The starting design was a nanobody directed at cytochrome c4 from Pseudomonadota, and it sat against a mostly helical patch of the target. All structures and outcomes here are computational predictions, and no affinity was measured.

Target sequence: MKNFLIALLLLGFLTSSTAGTPAKTALCAACHGQQGQSTNPEWPSLAGQHASYLIKQLQDFQQAKTRNALTMTGLSSSLSETEIKELAEFYARQHLPKGSTPEKYLKRGELLYRGGDFAKHITACIACHGPQGTGNAQAGFPVLTGQHAQYTIQQLQAFKDGKRSNDLNSIMRDISARMSQEDMEAVAYYVQGLH

Starting design: EVKLVESGGGLVQPGGSLRLSCAASGSIFSFVLIGWYRQTPGKQRDLVADIFAKGALLYGDSVKGRFTISRDNTKNTVYLQMNSLKPEDTAVYYCYGLANSPKEYWGQGTQVTVSS

The predicted pose of the binder on its target:
């Protein structure tokens, strides 16, 4: 009777303890936060991002051709296809980050995000990323809602410079090529405040 | 300003061992991770091993089971024990640190050559 109770407790403990939290989240949490809400504005939050987008980014980091960051390439190269899927699905289920938009960016950021800039030929971000920044998983458009402005600025700059080229049909490279530094800042701080 | 200084490289026969050291000029806990990358001519730098501030370890596939990363917090030093060395392990080995200020730091590199 004692051995049966111990076995049932061990089995129950094993079956209930780790559902939905992959073991390798411990490696991700050092930069991205335990639940995927990063506290460093240079590192992205993963919480609430589309699983298909995260899978693609991890795979593109693995290949290091169209997206390259030394730490992410090294870490992603240690992940199996199954682990990539499990991690992506785990973070996709987490609550979106919440941020705010400083007042000085609100007017220009909203203009660019919702209407673009006709004179500069900047396409409105809302056309692909939606009115709340929730993107489109099927189309491959990531969630922007609550993302750190500094990370967003860095990615827009990387697209503009061609250092990041994993965007389908150069869509983000073409958009970012028309943006000034001030434009990137304004829209990045605007999306940080989306909710 | 933080500096990383490697030592312990050299020439070794196949099957041999080396231990690399990376001394940091400040606390190694100021890094989110610290570790080793290697580069052969004409190729990108490849992950060898990382140790995270909280102790998690990450190894490149080609070195798992042969290399061991460790640290001595009192000396602010990270070590790479390299056993069962192969000719394909020949490379310049760089100490690498990622700080929370998200600055990346590189040592100057130390040559490891595995040949008869």
């Amino acid at each position: 009777m004692k051995n049966f109770l111990i076995a049932l407790l061990l089995l129950g403990f094993l079956t209930s303890s780790t559902a939905g939290t992959p073991a390798k989240t411990a490696l991700c949490a050092a930069c991205h936060g335990q639940q995927g809400q990063s506290t460093n504005p240079e590192w992205p939050s993963l919480a609430g991002q589309h699983a298909s987008y995260l899978i693609k980014q991890l795979q593109d980091f693995q290949q290091a051709k169209t997206r390259n960051a030394l730490t992410m390439t090294g870490l992603s190269s240690s992940l199996s296809e199954t682990e990539i899927k499990e991690l992506a699905e785990f973070y996709a289920r987490q609550h979106l980050p919440k941020g705010s938009t400083p007042e000085k960016y609100l007017k220009r950021g909203e203009l660019l995000y919702r209407g673009g800039d006709f004179a500069k030929h900047i396409t409105a971000c809302i056309a692909c990323h939606g009115p709340q920044g929730t993107g489109n998983a099927q189309a491959g458009f990531p969630v922007l809602t609550g993302q750190h402005a500094q990370y967003t600025i860095q990615q827009l700059q990387a697209f503009k410079d061609g250092k990041r080229s994993n965007d389908l049909n150069s869509i983000m490279r073409d958009i970012s090529a028309r943006m000034s530094q001030e434009d990137m800042e304004a829209v990045a701080y605007y999306v940080q405040g989306l909710h | 300003e933080v500096k990383l200084v490697e030592s312990g490289g050299g020439l070794v026969q196949p099957g041999g061992s080396l231990r690399l050291s990376c001394a940091a000029s400040g606390s190694i806990f100021s890094f989110v991770l610290i570790g080793w990358y290697r580069q052969t001519p004409g190729k990108q730098r490849d992950l060898v091993a990382d140790i995270f501030a909280k102790g998690a370890l990450l190894y490149g596939d080609s070195v798992k089971g042969r290399f061991t990363i460790s640290r001595d917090n009192t000396k602010n030093t990270v070590y790479l024990q390299m056993n069962s060395l192969k000719p394909e392990d020949t490379a310049v080995y760089y100490c690498y640190g990622l700080a929370n200020s998200p600055k990346e730091y590189w040592g100057q590199g130390t040559q490891v050559t595995v040949s008869s």

Residues are numbered sequentially along each chain, not by an antibody scheme. In the binder's CDR1, Val32 rested on target Ala30 and Trp43. In CDR2, Phe52 covered target Leu27 and Ala30, and Leu58 met Leu75. From CDR3, Leu98 and Pro102 lay against target Trp43, with Pro102 also touching Glu42, while Asn100 and Tyr96 hydrogen-bonded to target Asn40 and Thr71, respectively. Framework residues Tyr37 and Trp106 contacted target Leu70, and Leu47 contacted Gly74.

The first mutant, P102T, replaced the CDR3 proline lying against target Glu42 and Trp43. It ranked far worse than the starting design and could not be docked with confidence. Proline restricts the backbone and offers a nonpolar ring, and either property may have helped the loop settle against the tryptophan.

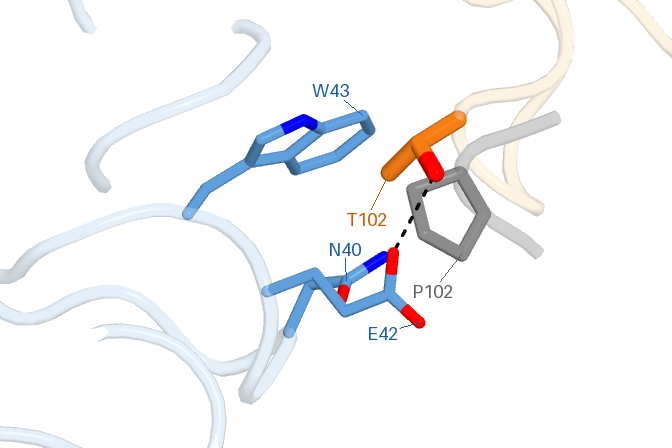
The P102T substitution beside target Asn40, Glu42 and Trp43, with the old side chain in gray, the new one in orange and target residues in blue. The close-ups each come from a single predicted structure, whose polar contacts are dashed; the description keeps to bonds found in a majority of the models.

E104T shortened a CDR3 glutamate that only grazed target Thr71. The modelled interaction became much weaker, and no reliable pose emerged. So marginal a contact did not explain the size of the loss.

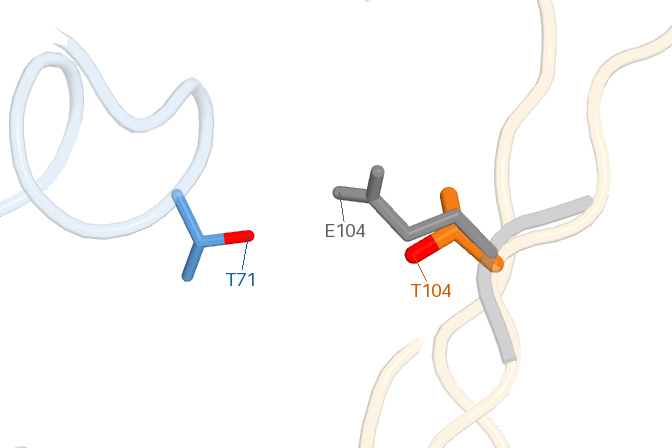
E104T near target Thr71, with the mutant laid onto the earlier design's pose.

S101I put a branched hydrophobic residue in place of a CDR3 serine that had no stable contact with the target. This mutant underperformed in silico, and its placement was uncertain. The effect may have been indirect, since the position lies between the contacting residues Asn100 and Pro102.

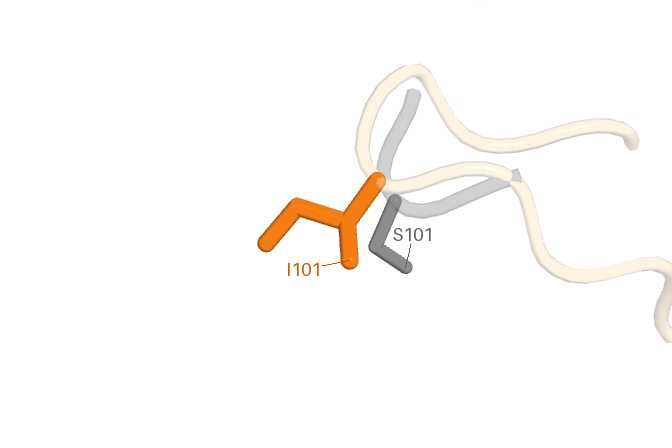
S101I, with no target residue close enough to be drawn.

A56T was combined with P102T, altering a CDR2 alanine that brushed target Leu27 along with the proline on Glu42 and Trp43. The pair ranked far worse and gave no dependable pose. P102T alone had done the same, so the result said little about Thr56.

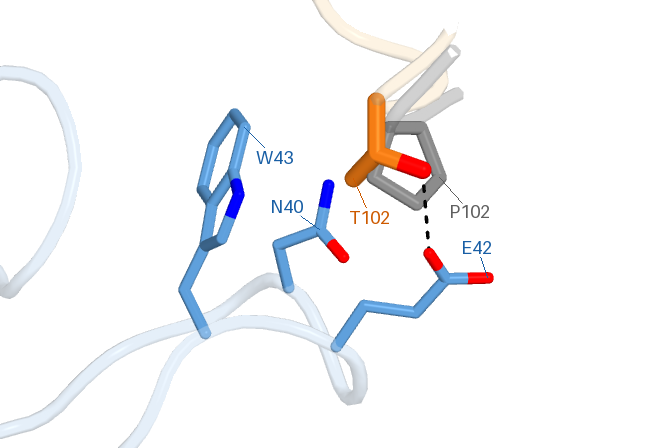
P102T with target Asn40, Glu42 and Trp43.

L58I exchanged the CDR2 leucine resting on target Leu75 for its isomer. The mutant was expected to be a weaker binder, and its binding mode was unresolved. Isoleucine branches closer to the backbone and may have fitted the target helix less well.

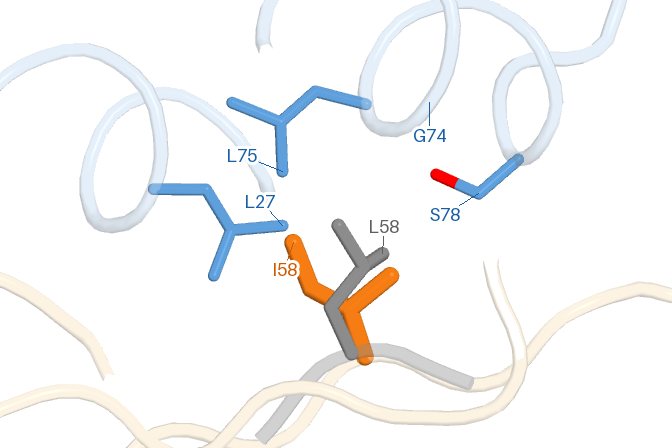
L58I with target Leu27, Gly74, Leu75 and Ser78.

A56T was next paired with L58Y, changing the alanine at the edge of target Leu27 and the leucine on Leu75. This mutant outperformed the starting design in silico and became the current lead. Thr56 now rested on target Ala26. Tyr58 lay across target Leu27, Leu75 and Ser78 and hydrogen-bonded to Ser78 and the Gly74 backbone, while binder Leu47 and Phe52 gained contact with Leu75. A ring tipped with a hydroxyl plausibly suits this site, where leucines adjoin polar groups, although neither substitution was isolated.

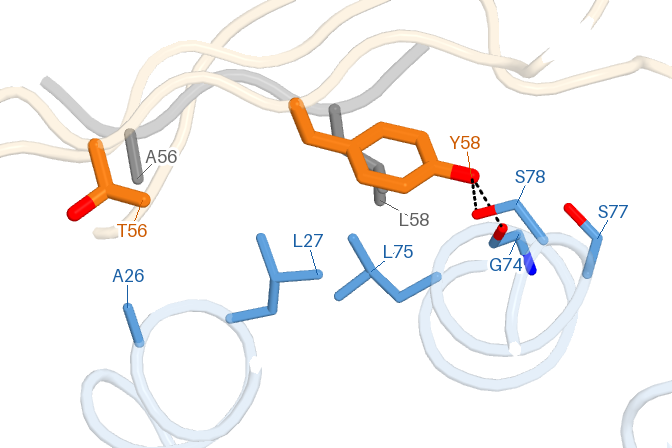
L58Y and A56T with target Ala26, Leu27, Gly74, Leu75, Ser77 and Ser78.

P102T was then made in the current lead, where the proline still lay on target Glu42 and Trp43. The modelled interaction got weaker. Thr102 kept both contacts and added a hydrogen bond to Glu42, which apparently did not compensate for the loss of the proline ring.

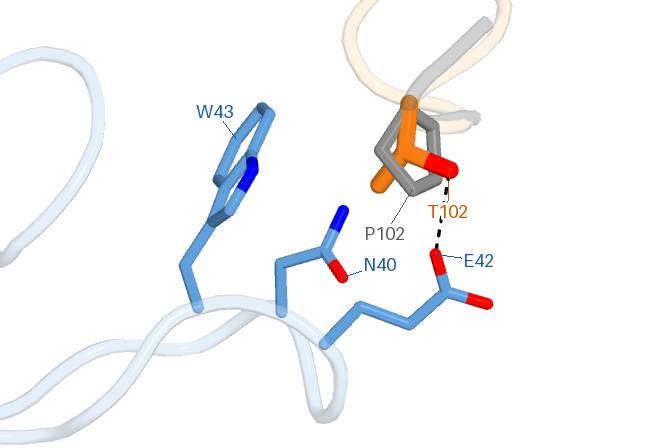
P102T alongside target Asn40, Glu42 and Trp43.

V32W enlarged the CDR1 valine seated against target Ala30 and Trp43. It ranked far below the current lead, with no trustworthy pose. The indole was probably too bulky for the space that valine filled.

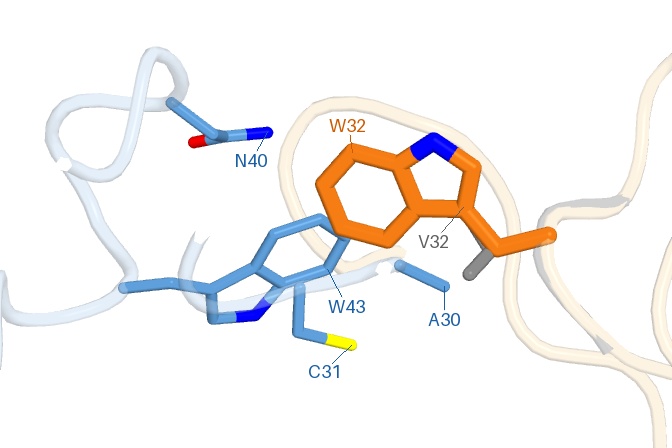
V32W with target Ala30, Cys31, Asn40 and Trp43, the mutant being laid onto the earlier design's pose.

Y58I with N100T replaced both the tyrosine anchored on the target's Gly74 to Ser78 stretch and the asparagine whose backbone bonded to target Asn40. The mutant was expected to be a much weaker binder and could not be placed reliably. Isoleucine cannot form the tyrosine's side-chain hydrogen bonds, but N100T may also have contributed.

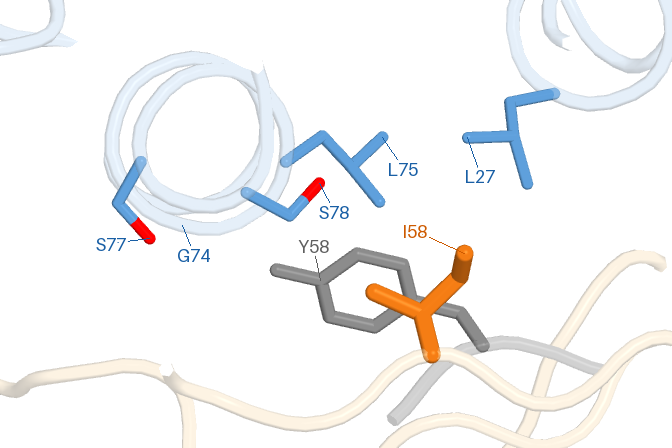
Y58I with target Leu27, Gly74, Leu75, Ser77 and Ser78.

Y96R changed the tyrosine at the base of CDR3, which in the current lead touched target Leu70 and hydrogen-bonded to Thr71. The modelled interaction got stronger, and the substitution was carried forward. Arg96 kept the bond to Thr71 but gave up the packing against Leu70. A flexible hydrogen-bond donor may reach the threonine more comfortably, though the contacts alone did not account for the gain.

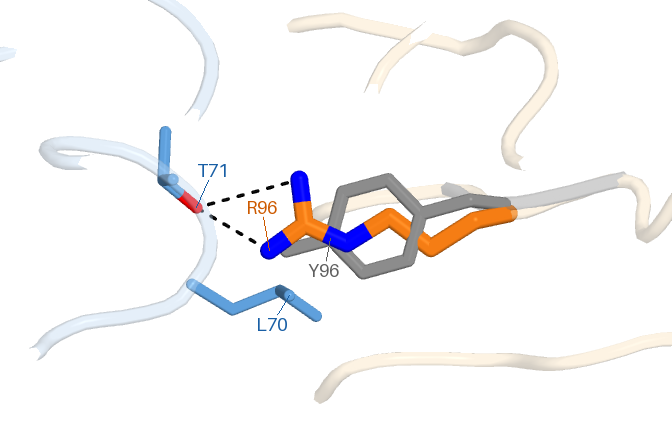
Y96R with target Leu70 and Thr71.

With Arg96 in place, P102T again replaced the proline on target Glu42 and Trp43. It underperformed the current lead by a wide margin in silico, and the pose was poorly defined. The substitutions adopted so far had apparently not made the proline dispensable.

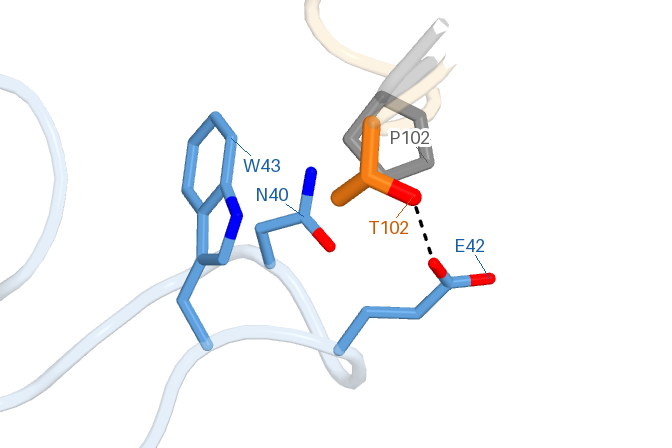
P102T next to target Asn40, Glu42 and Trp43.

F52L and A99V together altered the CDR2 phenylalanine spanning target Leu27, Ala30 and Leu75 and a CDR3 alanine that skimmed Trp43. The mutant ranked about level with the current lead and was not adopted. Leu52 retained only the Leu27 contact, and Val99 stayed at the fringe of Trp43. The aromatic ring seemed unnecessary, although the two effects could have offset each other.

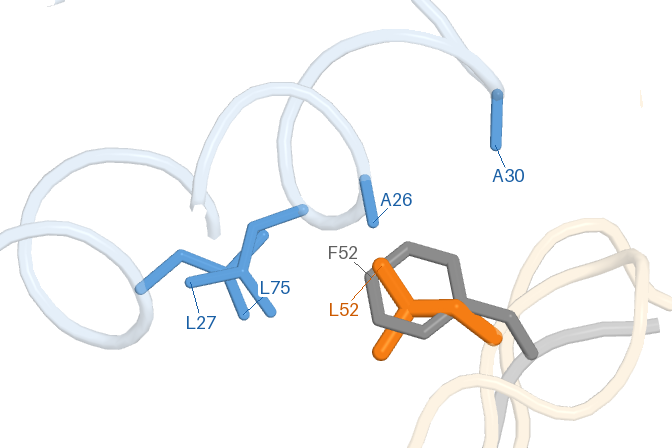
F52L with target Ala26, Leu27, Ala30 and Leu75.

F52I, on its own, replaced the same phenylalanine over target Leu27, Ala30 and Leu75. This mutant was expected to be a stronger binder and became the current lead. Like leucine, Ile52 rested only on Leu27, so the gain did not come from added contacts. A compact aliphatic side chain may sit more easily against this helix than a ring does.

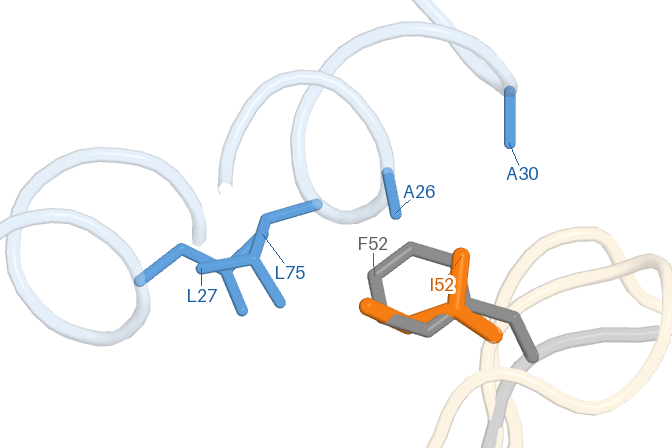
F52I with target Ala26, Leu27, Ala30 and Leu75.

F29S removed a CDR1 aromatic ring that had no persistent contact with the target. The modelled interaction was essentially unchanged, and the current lead stood. Ser29 also stayed clear of the target, consistent with a position outside the interface.

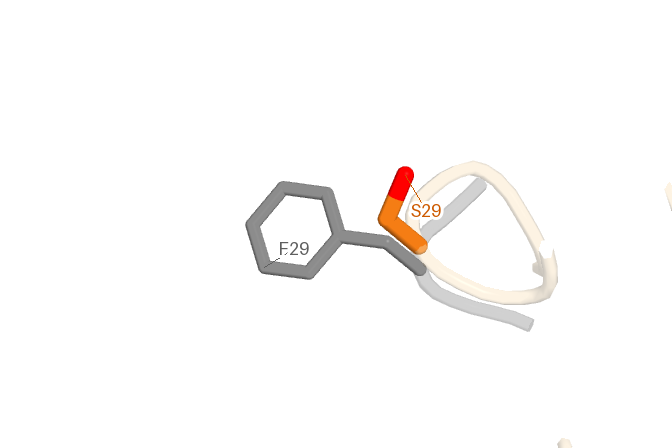
F29S, with no target residue near enough to be shown.

K54G and P102T were made together, affecting a CDR2 lysine with no lasting target contact and the proline on target Glu42 and Trp43. The mutant performed about as well as the current lead in silico and was not kept. Gly54 made no stable contact, while Thr102 lay against both target residues and hydrogen-bonded to Glu42. Either K54G or the Ile52 background may have cushioned the loss of proline, but the two could not be separated.

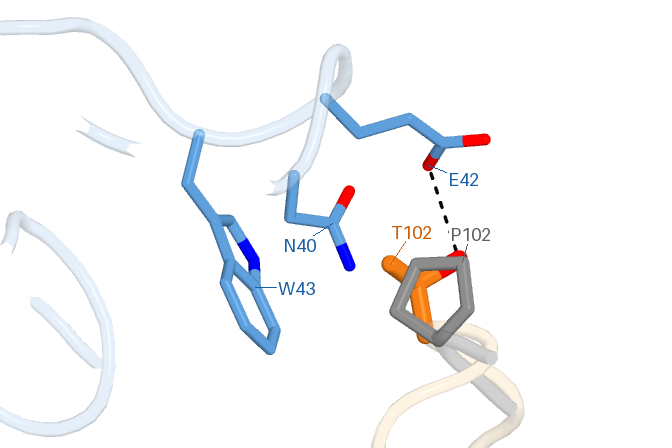
P102T with target Asn40, Glu42 and Trp43 nearby.

V32R introduced a long, charged side chain where valine met target Ala30 and Trp43. It ranked worse than the current lead. Arg32 still touched Trp43 and formed a hydrogen bond to the Ala30 backbone, but no longer packed against that residue. Together with V32W, this suggested a site suited to a small nonpolar side chain.

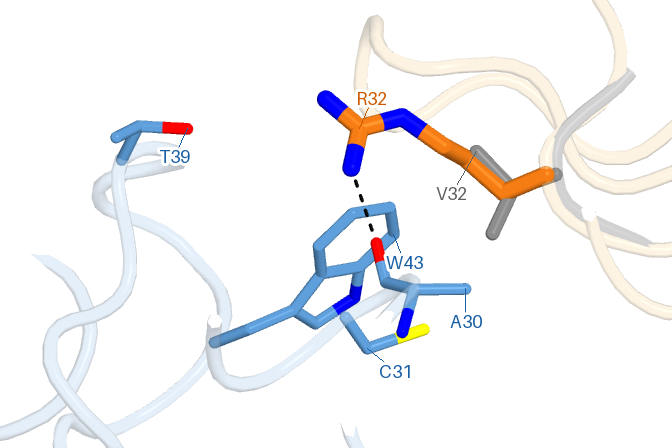
V32R with target Ala30, Cys31, Thr39 and Trp43.

A99F placed a ring on the CDR3 alanine at the margin of target Trp43. The mutant was expected to be a weaker binder. Phe99 made no more than a glancing contact with the tryptophan, so the added bulk gained no packing and may have disturbed the loop.

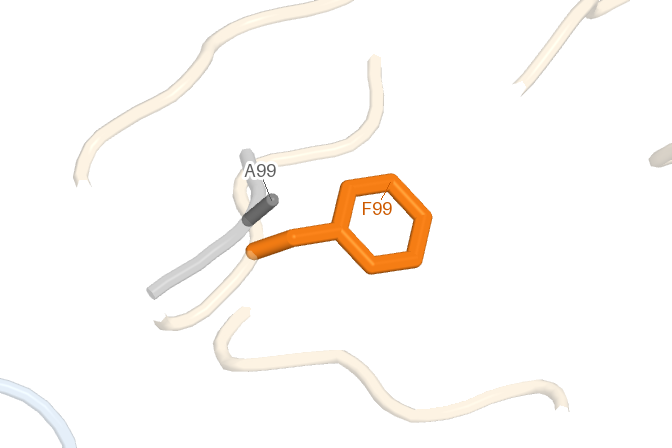
A99F, with no target residue within drawing range.

T56D with Y58L replaced the threonine on target Ala26 and the tyrosine, which by now hydrogen-bonded to target Ser77 as well as Ser78 and the Gly74 backbone. The modelled interaction got much weaker. Asp56 only grazed Ala26 and Leu27, and Leu58 kept its packing on Leu75 and Ser78 but lost Leu27 and the hydrogen bonds. Binder Leu47 and Asp61 lost their contacts with target Leu75 and Ser78, respectively, although Arg96 gained one with Leu70. The missing hydroxyl and a charge beside nonpolar residues were both plausible causes.

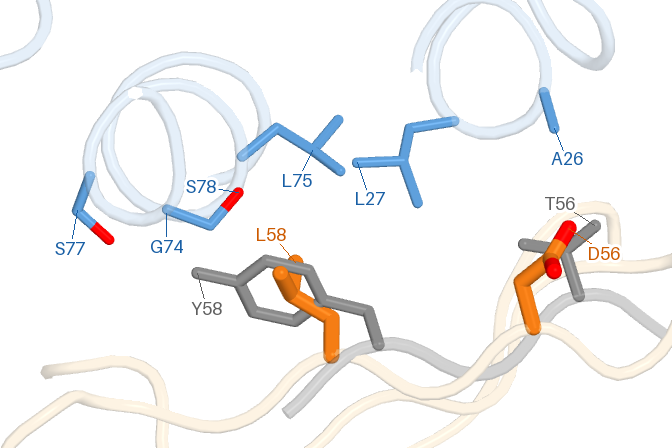
Y58L and T56D with target Ala26, Leu27, Gly74, Leu75, Ser77 and Ser78.

The best design overall carried F52I, A56T, L58Y and Y96R. It ranked far better than the starting design, and its interface was predicted with confidence.

Final design: EVKLVESGGGLVQPGGSLRLSCAASGSIFSFVLIGWYRQTPGKQRDLVADIIAKGTLYYGDSVKGRFTISRDNTKNTVYLQMNSLKPEDTAVYYCRGLANSPKEYWGQGTQVTVSS

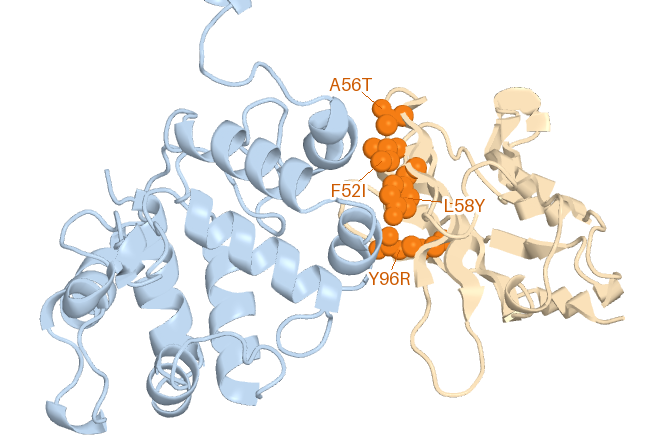
The whole final complex, with the target in pale blue, the binder in pale orange and side chains that differ from the start as orange spheres.

Against the target's helices, the predictions favored a compact hydrophobic residue, isoleucine, at binder position 52 on target Leu27. They also favored Thr56 together with Tyr58, the threonine resting on target Ala26 and the tyrosine covering Leu27 and Leu75 while bonding to Gly74, Ser77 and Ser78. Arginine was preferred to tyrosine at position 96 as the partner for target Thr71. Around target Trp43, the predictions favored small Val32 and the rigid Pro102, alongside the unvaried Leu98 and the backbone bond from Asn100 to target Asn40. The framework residues Tyr37, Gln44, Leu47, Asp61 and Trp106 completed the interface from target Asn68 to Ser78, but were not tested.

The predictions argued against bulk or charge at binder position 32, a ring at 99, isoleucine at 58 or 101, threonine at 104, and the combination of Asp56 with Leu58. Threonine at 102 was at best tolerated. Extra hydrogen bonds at positions 32 and 102 brought no predicted benefit, which suggests that near target Trp43 a close nonpolar fit matters more.